Interviewer: A glutamate stands beside two methionines on the helical face of our target, a DUF3077 domain-containing protein from an unclassified Pseudomonas. The binder is an antibody Fv.

Target: MNNDLPMKSTSSNIFNVRPGLSPEDALTNASELLASAVSMGYHGAFELVGAQRDKALGILQLVEMAQMLVDQTLEKQFPAA

Starting binder: VH: QVQLVQSGAEVKKPGSSVKVSCKASGGTFLYHQISWVRQAPGQGLEWMGWIFPFDSLTNYAQKFQGRVIITADESSNTAYMELNSLKSEDTAVYYCAKRNYADEDGDEYQPRNALDIWGQGTMVTVSS VL: DIVLTQTPLSLPVSLGDQASISCRSSQSYVRNNGETYFHWYLQKPGQSPKLLIYKVSNRASGVPDRFSGSGSGTDFTLKISRVEAEDLGVYFCSQLGPLFQTTFGAGTKLELK

This is the structural model for those sequences.
């Protein structure tokens, strides 16, 4: 049961702010979207076999690498204190 | 079962280049990450870089950036590693390895992502 | 930028001994899915490396249950409960970094006294 006050969804409000999308917020949201895509993709790949599974898994590795590039950029440009 | 078969030993002069091949047999590596790892005599393993053969996307270890070129040929199911400006310190066995991501017994949310299929190695000797 | 420090670099044993190999990572790296891609490889003389333990504690196919891996954060351990002759060789720890780079430890040579 989902009783969380969806505050939020956290970063969704940044799309309403002008001139305002901070690079840090954009990258954080991108990382979260990419993580969701990876999770969904693994679920779907469960039902594939052979070359079709290999293809799906290759796609997921590329998506995960994109997420890691985003995360590395966040760490380098906006390091946590 | 997939096997990675590498080209034969090479003897090279300093300043030259070497290109080692890695052919997959018994299956395809098109959608799998292929890594190159070398081992100098009596030394440990040193990762050089990876390629995704599908679109030839590469990533190189900083030590080799500018000297290594990793490529793949989809039609021949073969990856290549070229190392330029060879020095005596480049004398090593060069391995290709396939990163396999899935657990055979398959929790869909727990990929393996280890180098679990290795070629036999290619000895490259750099000497005058 | 991950550096893996293995200890010891040489581990002399008698057959039947317990053996323990440590690997310390310079930084913890846990993926968004909660996984740590930290692995152990065994290289026997004259052979290519073979995967032994994947994701900290999972034995690869065909690996006897006398091998166990453990650890979290930056500290990882491989244990062999009773060393057999076929276990001799060099053990490497390995960690997958943010861009799927692979880092290896320097290796631990398991050898007879």
């Amino acid at each position: 049961m989902n009783n969380d006050l969806p505050m939020k969804s956290t970063s969704s409000n940044i799309f309403n702010v002008r001139p305002g999308l901070s690079p840090e917020d954009a990258l954080t949201n991108a990382s979260e979207l990419l993580a969701s895509a990876v999770s969904m993709g693994y679920h779907g790949a469960f039902e594939l076999v052979g070359a079709q599974r290999d293809k799906a898994l290759g796609i997921l590795q590329l998506v995960e690498m994109a997420q890691m590039l985003v995360d590395q950029t966040l760490e380098k440009q906006f390091p946590a204190a | 079962q997939v096997q990675l078969v590498q080209s034969g030993a090479e003897v090279k002069k300093p300043g030259s280049s070497v290109k080692v091949s890695c052919k997959a047999s018994g299956g395809t590596f098109l959608y799998h990450q292929i890594s190159w790892v070398r081992q100098a005599p009596g030394q440990g393993l040193e990762w050089m870089g990876w390629i995704f053969p599908f679109d030839s996307l590469t990533n190189y270890a900083q030590k080799f950036q500018g000297r290594v070129i990793i490529t793949a040929d989809e039609s021949s199911n073969t990856a290549y590693m070229e190392l330029n400006s060879l020095k005596s310190e480049d004398t090593a066995v060069y391995y290709c390895a396939k990163r396999n991501y899935a657990d055979e017994d398959g929790d869909e949310y727990q990929p393996r992502n280890a180098l679990d299929i290795w070629g036999q190695g290619t000895m490259v000797t750099v000497s005058s | 930028d991950i550096v893996l420090t293995q200890t010891p670099l040489s581990l002399p044993v008698s057959l039947g001994d317990q053996a323990s190999i440590s690997c310390r990572s310079s930084q913890s790296y846990v993926r968004n899915n909660g996984e740590t891609y930290f692995h152990w490889y065994l290289q026997k003389p004259g052979q290519s490396p073979k995967l032994l333990i994947y994701k900290v504690s999972n034995r690869a196919s065909g690996v006897p249950d006398r091998f166990s891996g453990s650890g979290s954060g930056t500290d990882f351990t491989l244990k062999i409960s009773r060393v057999e002759a076929e276990d001799l060789g060099v053990y490497f720890c390995s960690q997958l970094g943010p861009l799927f780079q692979t880092t290896f430890g320097a290796g631990t040579k398991l050898e007879l006294k």

How should we read the comparisons?

Designer: Every structure and binding effect is predicted from computer models, not measured. HC and LC mark the binder's heavy and light chains, numbered sequentially; unmarked residues are the target's. Each variant builds on the baseline, the best design so far.

Interviewer: Would you expect HC Tyr31Glu to help?

Designer: No, it should hinder engagement. The CDR-H1 tyrosine rests against Asp54 and Lys55, whereas glutamate yields no reliable pose. Losing the ring and bringing an acid near Asp54 may both hurt.

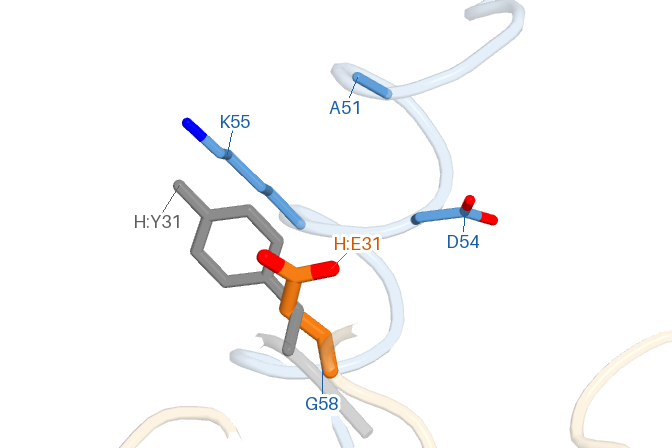
HC Tyr31Glu near Asp54 and Lys55, with the old side chain gray, the new one orange and target residues blue. Dashes in these pictures mark polar contacts in a single prediction; only those that persist from model to model count as bonds in the text.

Interviewer: Where does HC Tyr31Asp + HC Pro111Arg land?

Designer: Below the baseline, by prediction. It replaces the same ring, plus a CDR-H3 proline lying against Tyr42. The pose is again uncertain, and either change could be responsible.

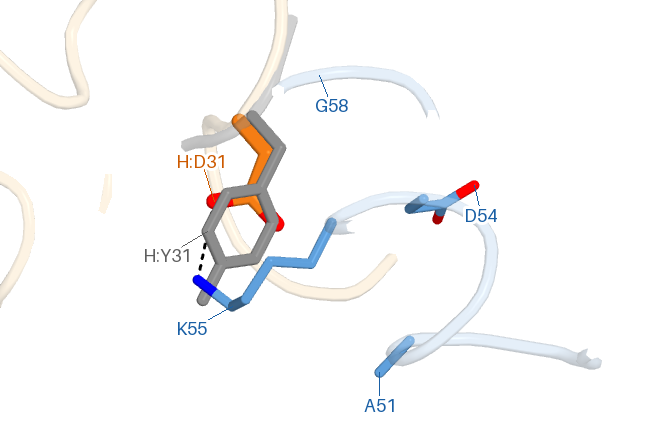
HC Tyr31Asp with Asp54 and Lys55.

Interviewer: Which way does HC Pro111Ser + LC Asn32Arg shift affinity?

Designer: Upward, in the prediction, so this becomes the baseline. In CDR-L1, asparagine only grazes Asp71, while the longer, positive arginine settles against that acid. The serine just brushes Tyr42 and Glu64, but nearby HC Tyr101 gains contact with Leu60 and a hydrogen bond to Glu64. The changes share the credit.

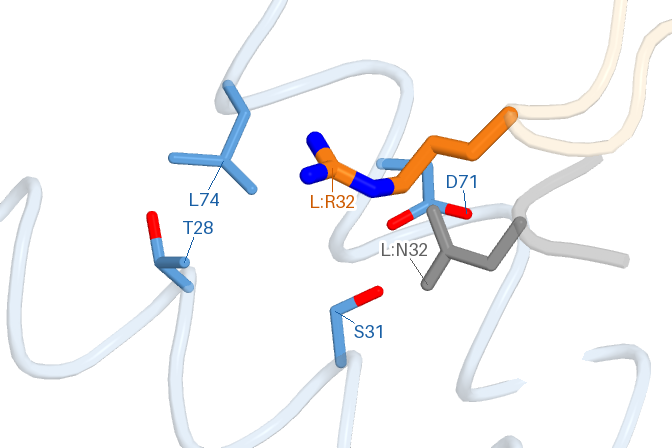
LC Asn32Arg near Ser31 and Asp71, with the old binder laid onto the new pose.

Interviewer: How do you rate HC Lys98Tyr + LC Tyr29Phe?

Designer: Most likely negative for predicted affinity. The LC phenylalanine keeps Gln72 and adds Met68, but the HC tyrosine loses lysine's faint touch on Asp54. HC Tyr101 also leaves Tyr42 and Leu60, which may outweigh the gains.

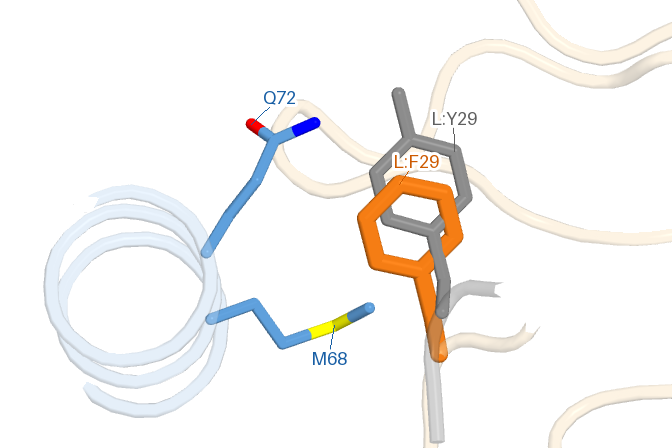
LC Tyr29Phe with Met68 and Gln72.

Interviewer: Does binding survive LC Tyr37Arg + LC Phe100Leu intact?

Designer: No, it is predicted to weaken sharply. LC Tyr37 hydrogen-bonds to Glu64 and touches Met68, while LC Phe100 in CDR-L3 covers Gln61, Met65 and Met68. Without these rings no dependable pose emerges, perhaps because flexible methionines pack well against broad aromatic faces.

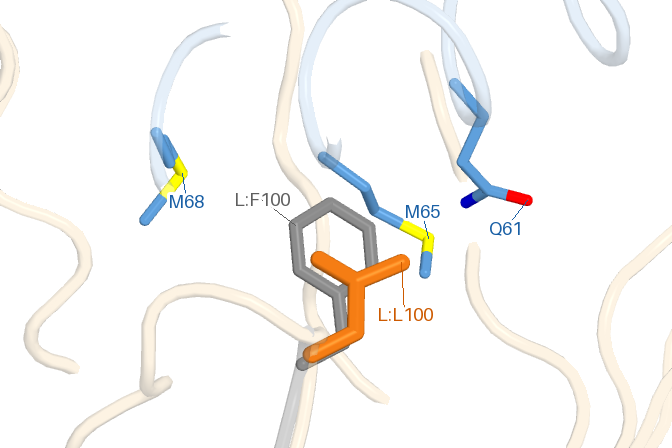
LC Phe100Leu near Gln61, Met65 and Met68, with the variant laid onto the earlier pose.

Interviewer: Should LC Arg31Ser help the binder engage?

Designer: No, engagement is expected to suffer. Arginine forms a salt bridge with Glu64 and a hydrogen bond to Gln67. Serine, short and neutral, hardly reaches Glu64.

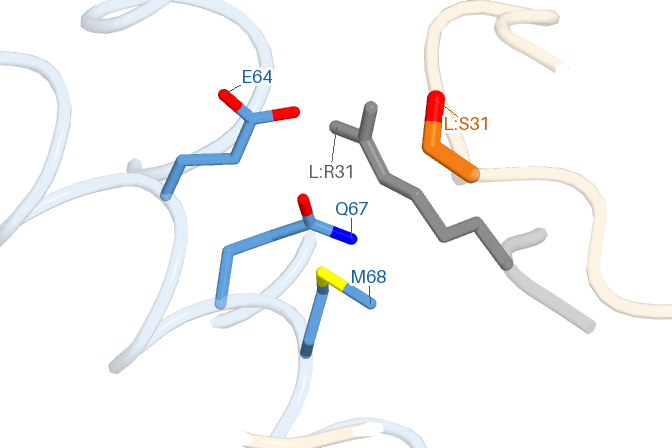
LC Arg31Ser with Glu64 and Gln67.

Interviewer: Where does HC Gly106Phe + LC Arg31Lys fall?

Designer: About on par in the model, so the baseline stays. Lysine keeps the Glu64 salt bridge, suggesting that charge and reach matter there, but drops the Gln67 bond. Phenylalanine meets Phe46, Arg53 and Leu57, where glycine has no stable contact. Gains and losses may cancel.

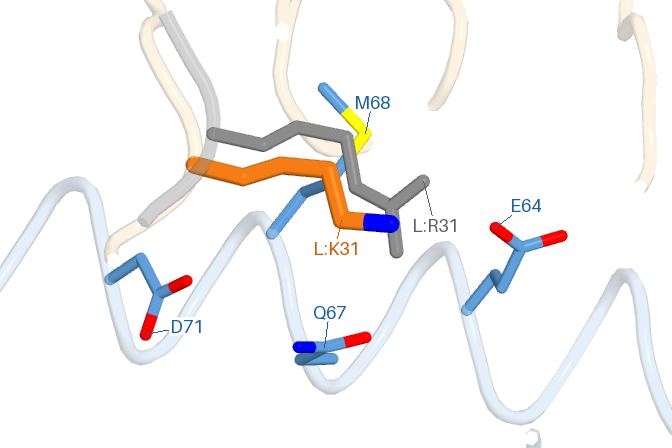
LC Arg31Lys with Glu64 and Gln67.

Interviewer: Which direction do you predict for LC Pro98Gly?

Designer: Neither; affinity is likely unchanged, and the baseline stays. This CDR-L3 proline lies against Met68, Leu69 and Gln72, while glycine only skims Gln72. The contacts don't explain why that costs so little.

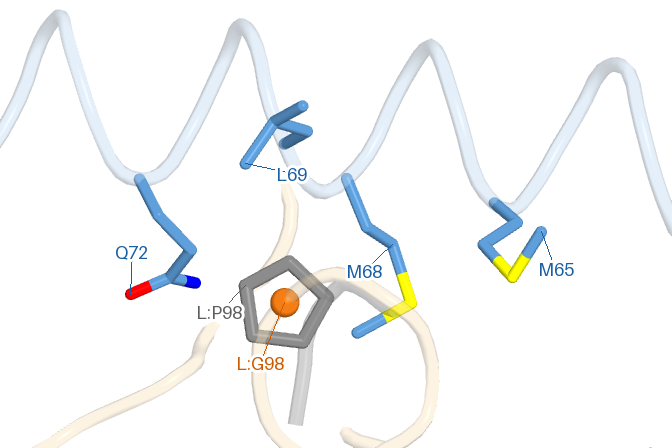
LC Pro98Gly with Met68, Leu69 and Gln72.

Interviewer: Is HC Gly106Asp + LC Arg32Gln positive, negative or null?

Designer: Negative, the model suggests. Aspartate, like glycine, finds no lasting partner. Glutamine hydrogen-bonds to Ser31 but gives up Asp71, plausibly for lack of positive charge. HC Tyr101 also loses Tyr42 and Leu60.

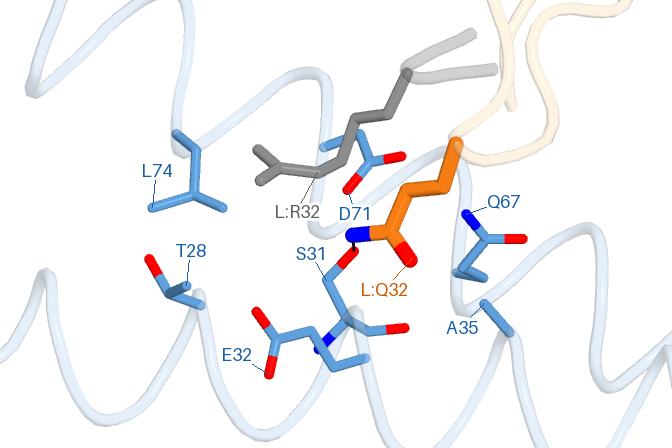
LC Arg32Gln with Ser31 and Asp71.

Interviewer: Does binding hold up under HC Tyr31Gln + HC Leu57Phe?

Designer: No, predicted binding falls steeply, with no trustworthy pose. The CDR-H2 leucine only brushes Leu62, and its replacement may contribute. Still, neutral glutamine now joins both acids in faring poorly at HC position 31, so I suspect the ring itself matters against Asp54 and Lys55.

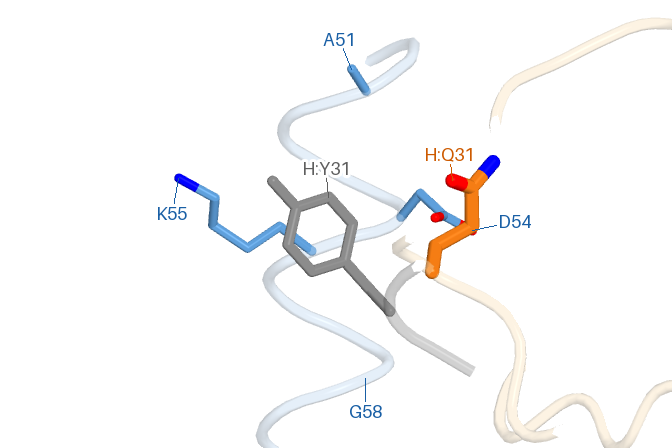
HC Tyr31Gln near Asp54 and Lys55, with the variant laid onto the earlier pose.

Interviewer: Would you expect LC Leu99Arg + LC Phe100Leu to help?

Designer: No, they should hinder engagement. Arginine abandons leucine's hydrophobic contact with Leu69 and scarcely meets Gln72. The new leucine keeps both methionines and picks up Leu69 but loses Gln61. A charge probably suits this greasy patch poorly.

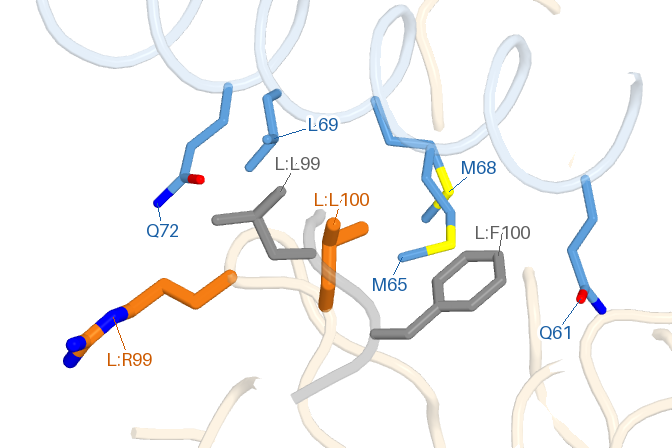
LC Leu99Arg + LC Phe100Leu with Gln61, Met65, Met68, Leu69 and Gln72.

Interviewer: Where does HC Phe52Met + HC Glu108Ile land?

Designer: Far below the baseline in the predictions. The CDR-H2 phenylalanine spans Gln61, Leu62 and Met65, and the glutamate's backbone hydrogen-bonds to Tyr42. The variant has no convincing pose. Methionine may be too flexible a substitute, or branched isoleucine may disturb CDR-H3.

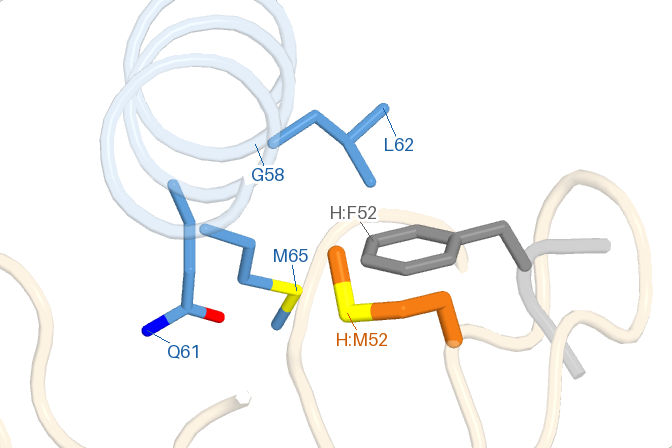
HC Phe52Met with Gln61, Leu62 and Met65.

Interviewer: Predict the shift for HC Gln33Phe + LC Pro98Leu.

Designer: Upward; affinity likely rises, and we have a new baseline. In CDR-H1, a backbone hydrogen bond to Gln61 gives way to a ring against Gln61 and Met65. The leucine keeps Met68 and Gln72 but not Leu69. The pose shifts, with HC Phe52 leaving Gln61 and Met65 and HC Thr28 engaging Ala51 and Asp54. The benefit may come from this overall refit.

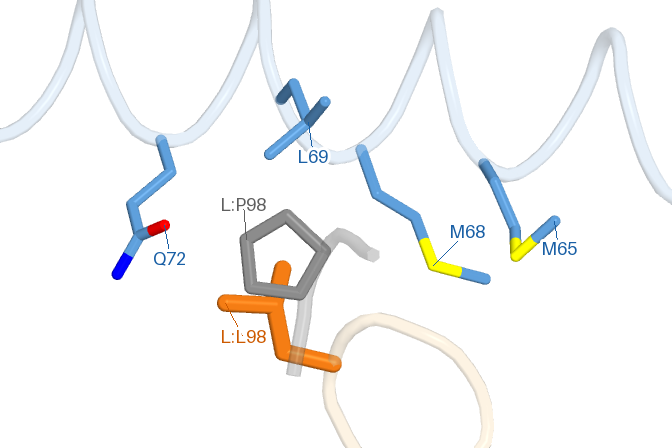
LC Pro98Leu with Met68, Leu69 and Gln72.

Interviewer: How do you rate HC Glu104Arg?

Designer: Most likely positive for predicted affinity, and it carries forward. This CDR-H3 glutamate has no steady partner, and arginine ends up near Arg53, a like charge, so local contacts don't explain the gain. LC Leu99 does pick up Met68, and the target's net negative charge might favor the swap.

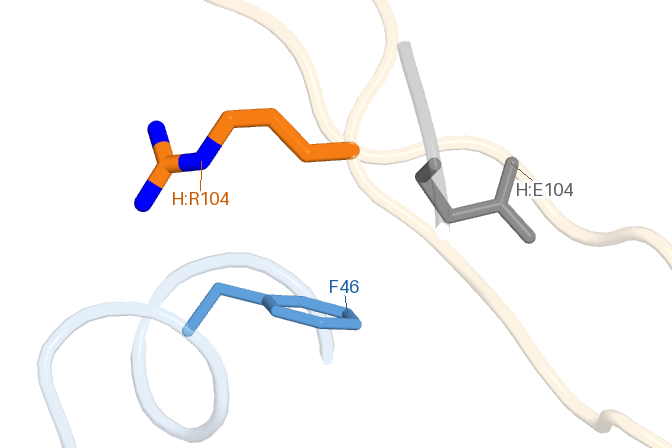
HC Glu104Arg with Phe46.

Interviewer: Does binding survive HC Tyr109Asp + HC Ser111Pro intact?

Designer: No, it weakens in the model. Tyrosine's aromatic contact with Phe46 disappears, and neither aspartate nor the restored proline holds on to the target. HC His32 also loses Asp54. New polar contacts from CDR-H3 to Tyr42 and Arg53 apparently don't compensate.

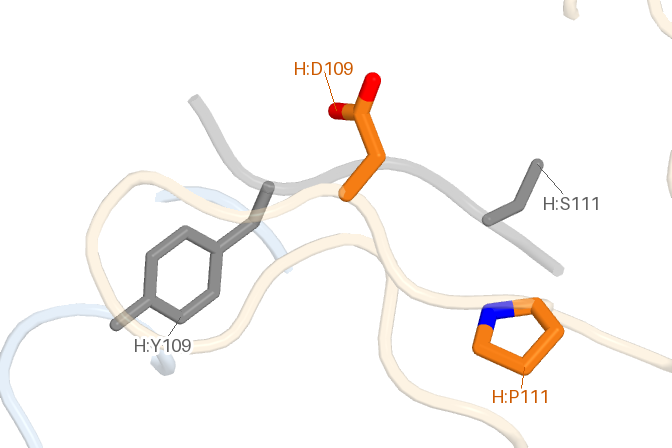
HC Tyr109Asp + HC Ser111Pro, with the old binder laid onto the new pose and no target residue close enough to draw.

Interviewer: Should LC Arg32Asn + LC Gly97Asp help?

Designer: No, they are predicted to hinder engagement severely. In this baseline, arginine salt-bridges Asp71, hydrogen-bonds to Ser31 and lies along Ala35 and Gln67. Asparagine manages only a hydrogen bond to Asp71. The aspartate, like glycine, makes no stable contact, but may unsettle CDR-L3, since LC Leu99 loses both methionines.

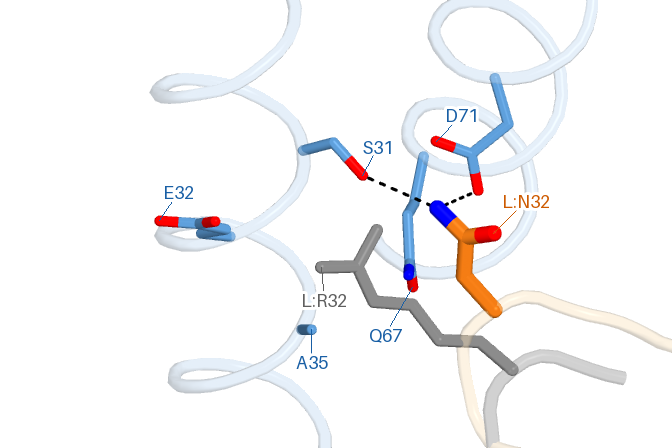
LC Arg32Asn with Ser31, Ala35, Gln67 and Asp71.

Interviewer: Where does HC Thr28Ile + LC Tyr29Leu stand?

Designer: Below the baseline, as modelled. Isoleucine keeps Ala51 but lacks a hydroxyl to hydrogen-bond with Asp54. Leucine loses tyrosine's light touch on Met68, and the salt bridge from LC Arg31 to Glu64 goes too.

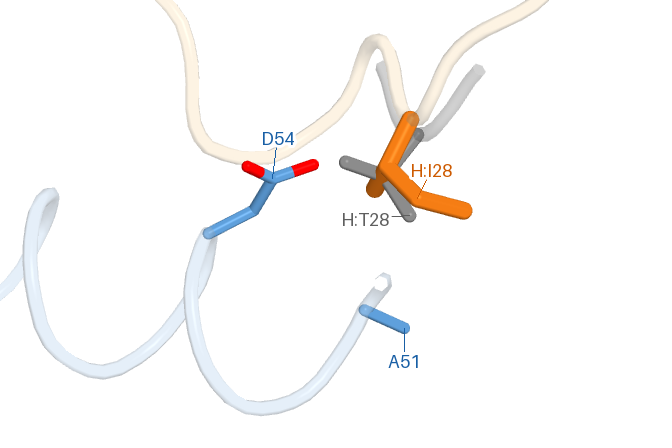
HC Thr28Ile with Ala51 and Asp54.

Interviewer: Which way does HC Phe33Trp + HC Tyr101Glu move affinity?

Designer: Downward, by prediction. Tryptophan keeps Gln61 and Met65 and adds Leu62. Glutamate, however, retains only Gln61, whereas tyrosine also touches Leu57 and Leu60 and hydrogen-bonds to Tyr42 and Glu64. That loss is the likelier cause.

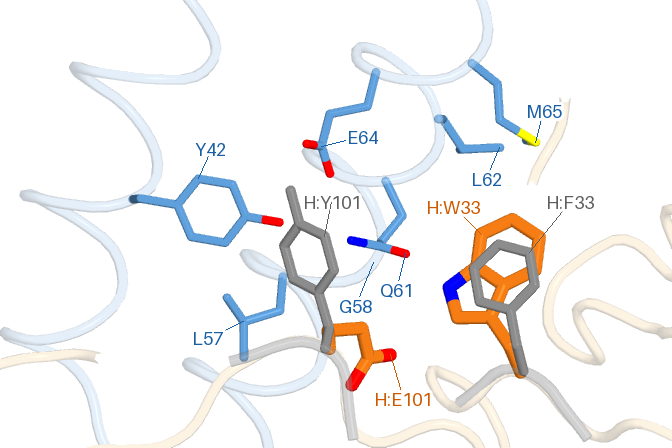
HC Phe33Trp + HC Tyr101Glu with Tyr42, Leu57, Gln61, Leu62, Glu64 and Met65.

Interviewer: Which design comes out best overall?

Designer: The one carrying HC Gln33Phe + HC Glu104Arg + HC Pro111Ser + LC Asn32Arg + LC Pro98Leu. It is predicted to bind far better than the start, with moderate confidence in its interface.

Final binder: VH: QVQLVQSGAEVKKPGSSVKVSCKASGGTFLYHFISWVRQAPGQGLEWMGWIFPFDSLTNYAQKFQGRVIITADESSNTAYMELNSLKSEDTAVYYCAKRNYADRDGDEYQSRNALDIWGQGTMVTVSS VL: DIVLTQTPLSLPVSLGDQASISCRSSQSYVRRNGETYFHWYLQKPGQSPKLLIYKVSNRASGVPDRFSGSGSGTDFTLKISRVEAEDLGVYFCSQLGLLFQTTFGAGTKLELK

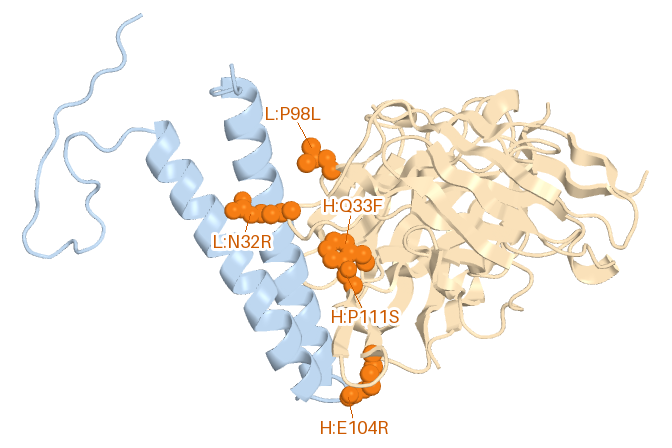
The whole final complex, with the target pale blue, the binder pale orange and side chains that differ from the start as orange spheres.

Interviewer: What does this target want from a binder?

Designer: The predictions favor aromatic and hydrophobic cover from Gln61 to Leu69, supplied by HC Phe33, Trp50 and Phe52 and LC Leu98, Leu99 and Phe100. They favor long positive side chains at LC positions 31 and 32, facing Glu64 and Asp71, and a tyrosine at HC position 101 linking Tyr42 with Glu64. Asp54 appears to suit the ring of HC Tyr31 and hydrogen bonds from HC Thr28 and His32, while Phe46 suits HC Tyr109. Arginine is preferred to glutamate at HC position 104, for unclear reasons.

Many of these preferences rest on paired changes. With that caution, the predictions argue against replacing contacting rings with acids, putting charge on the methionine patch, or swapping either CDR-L1 arginine for a shorter, neutral residue.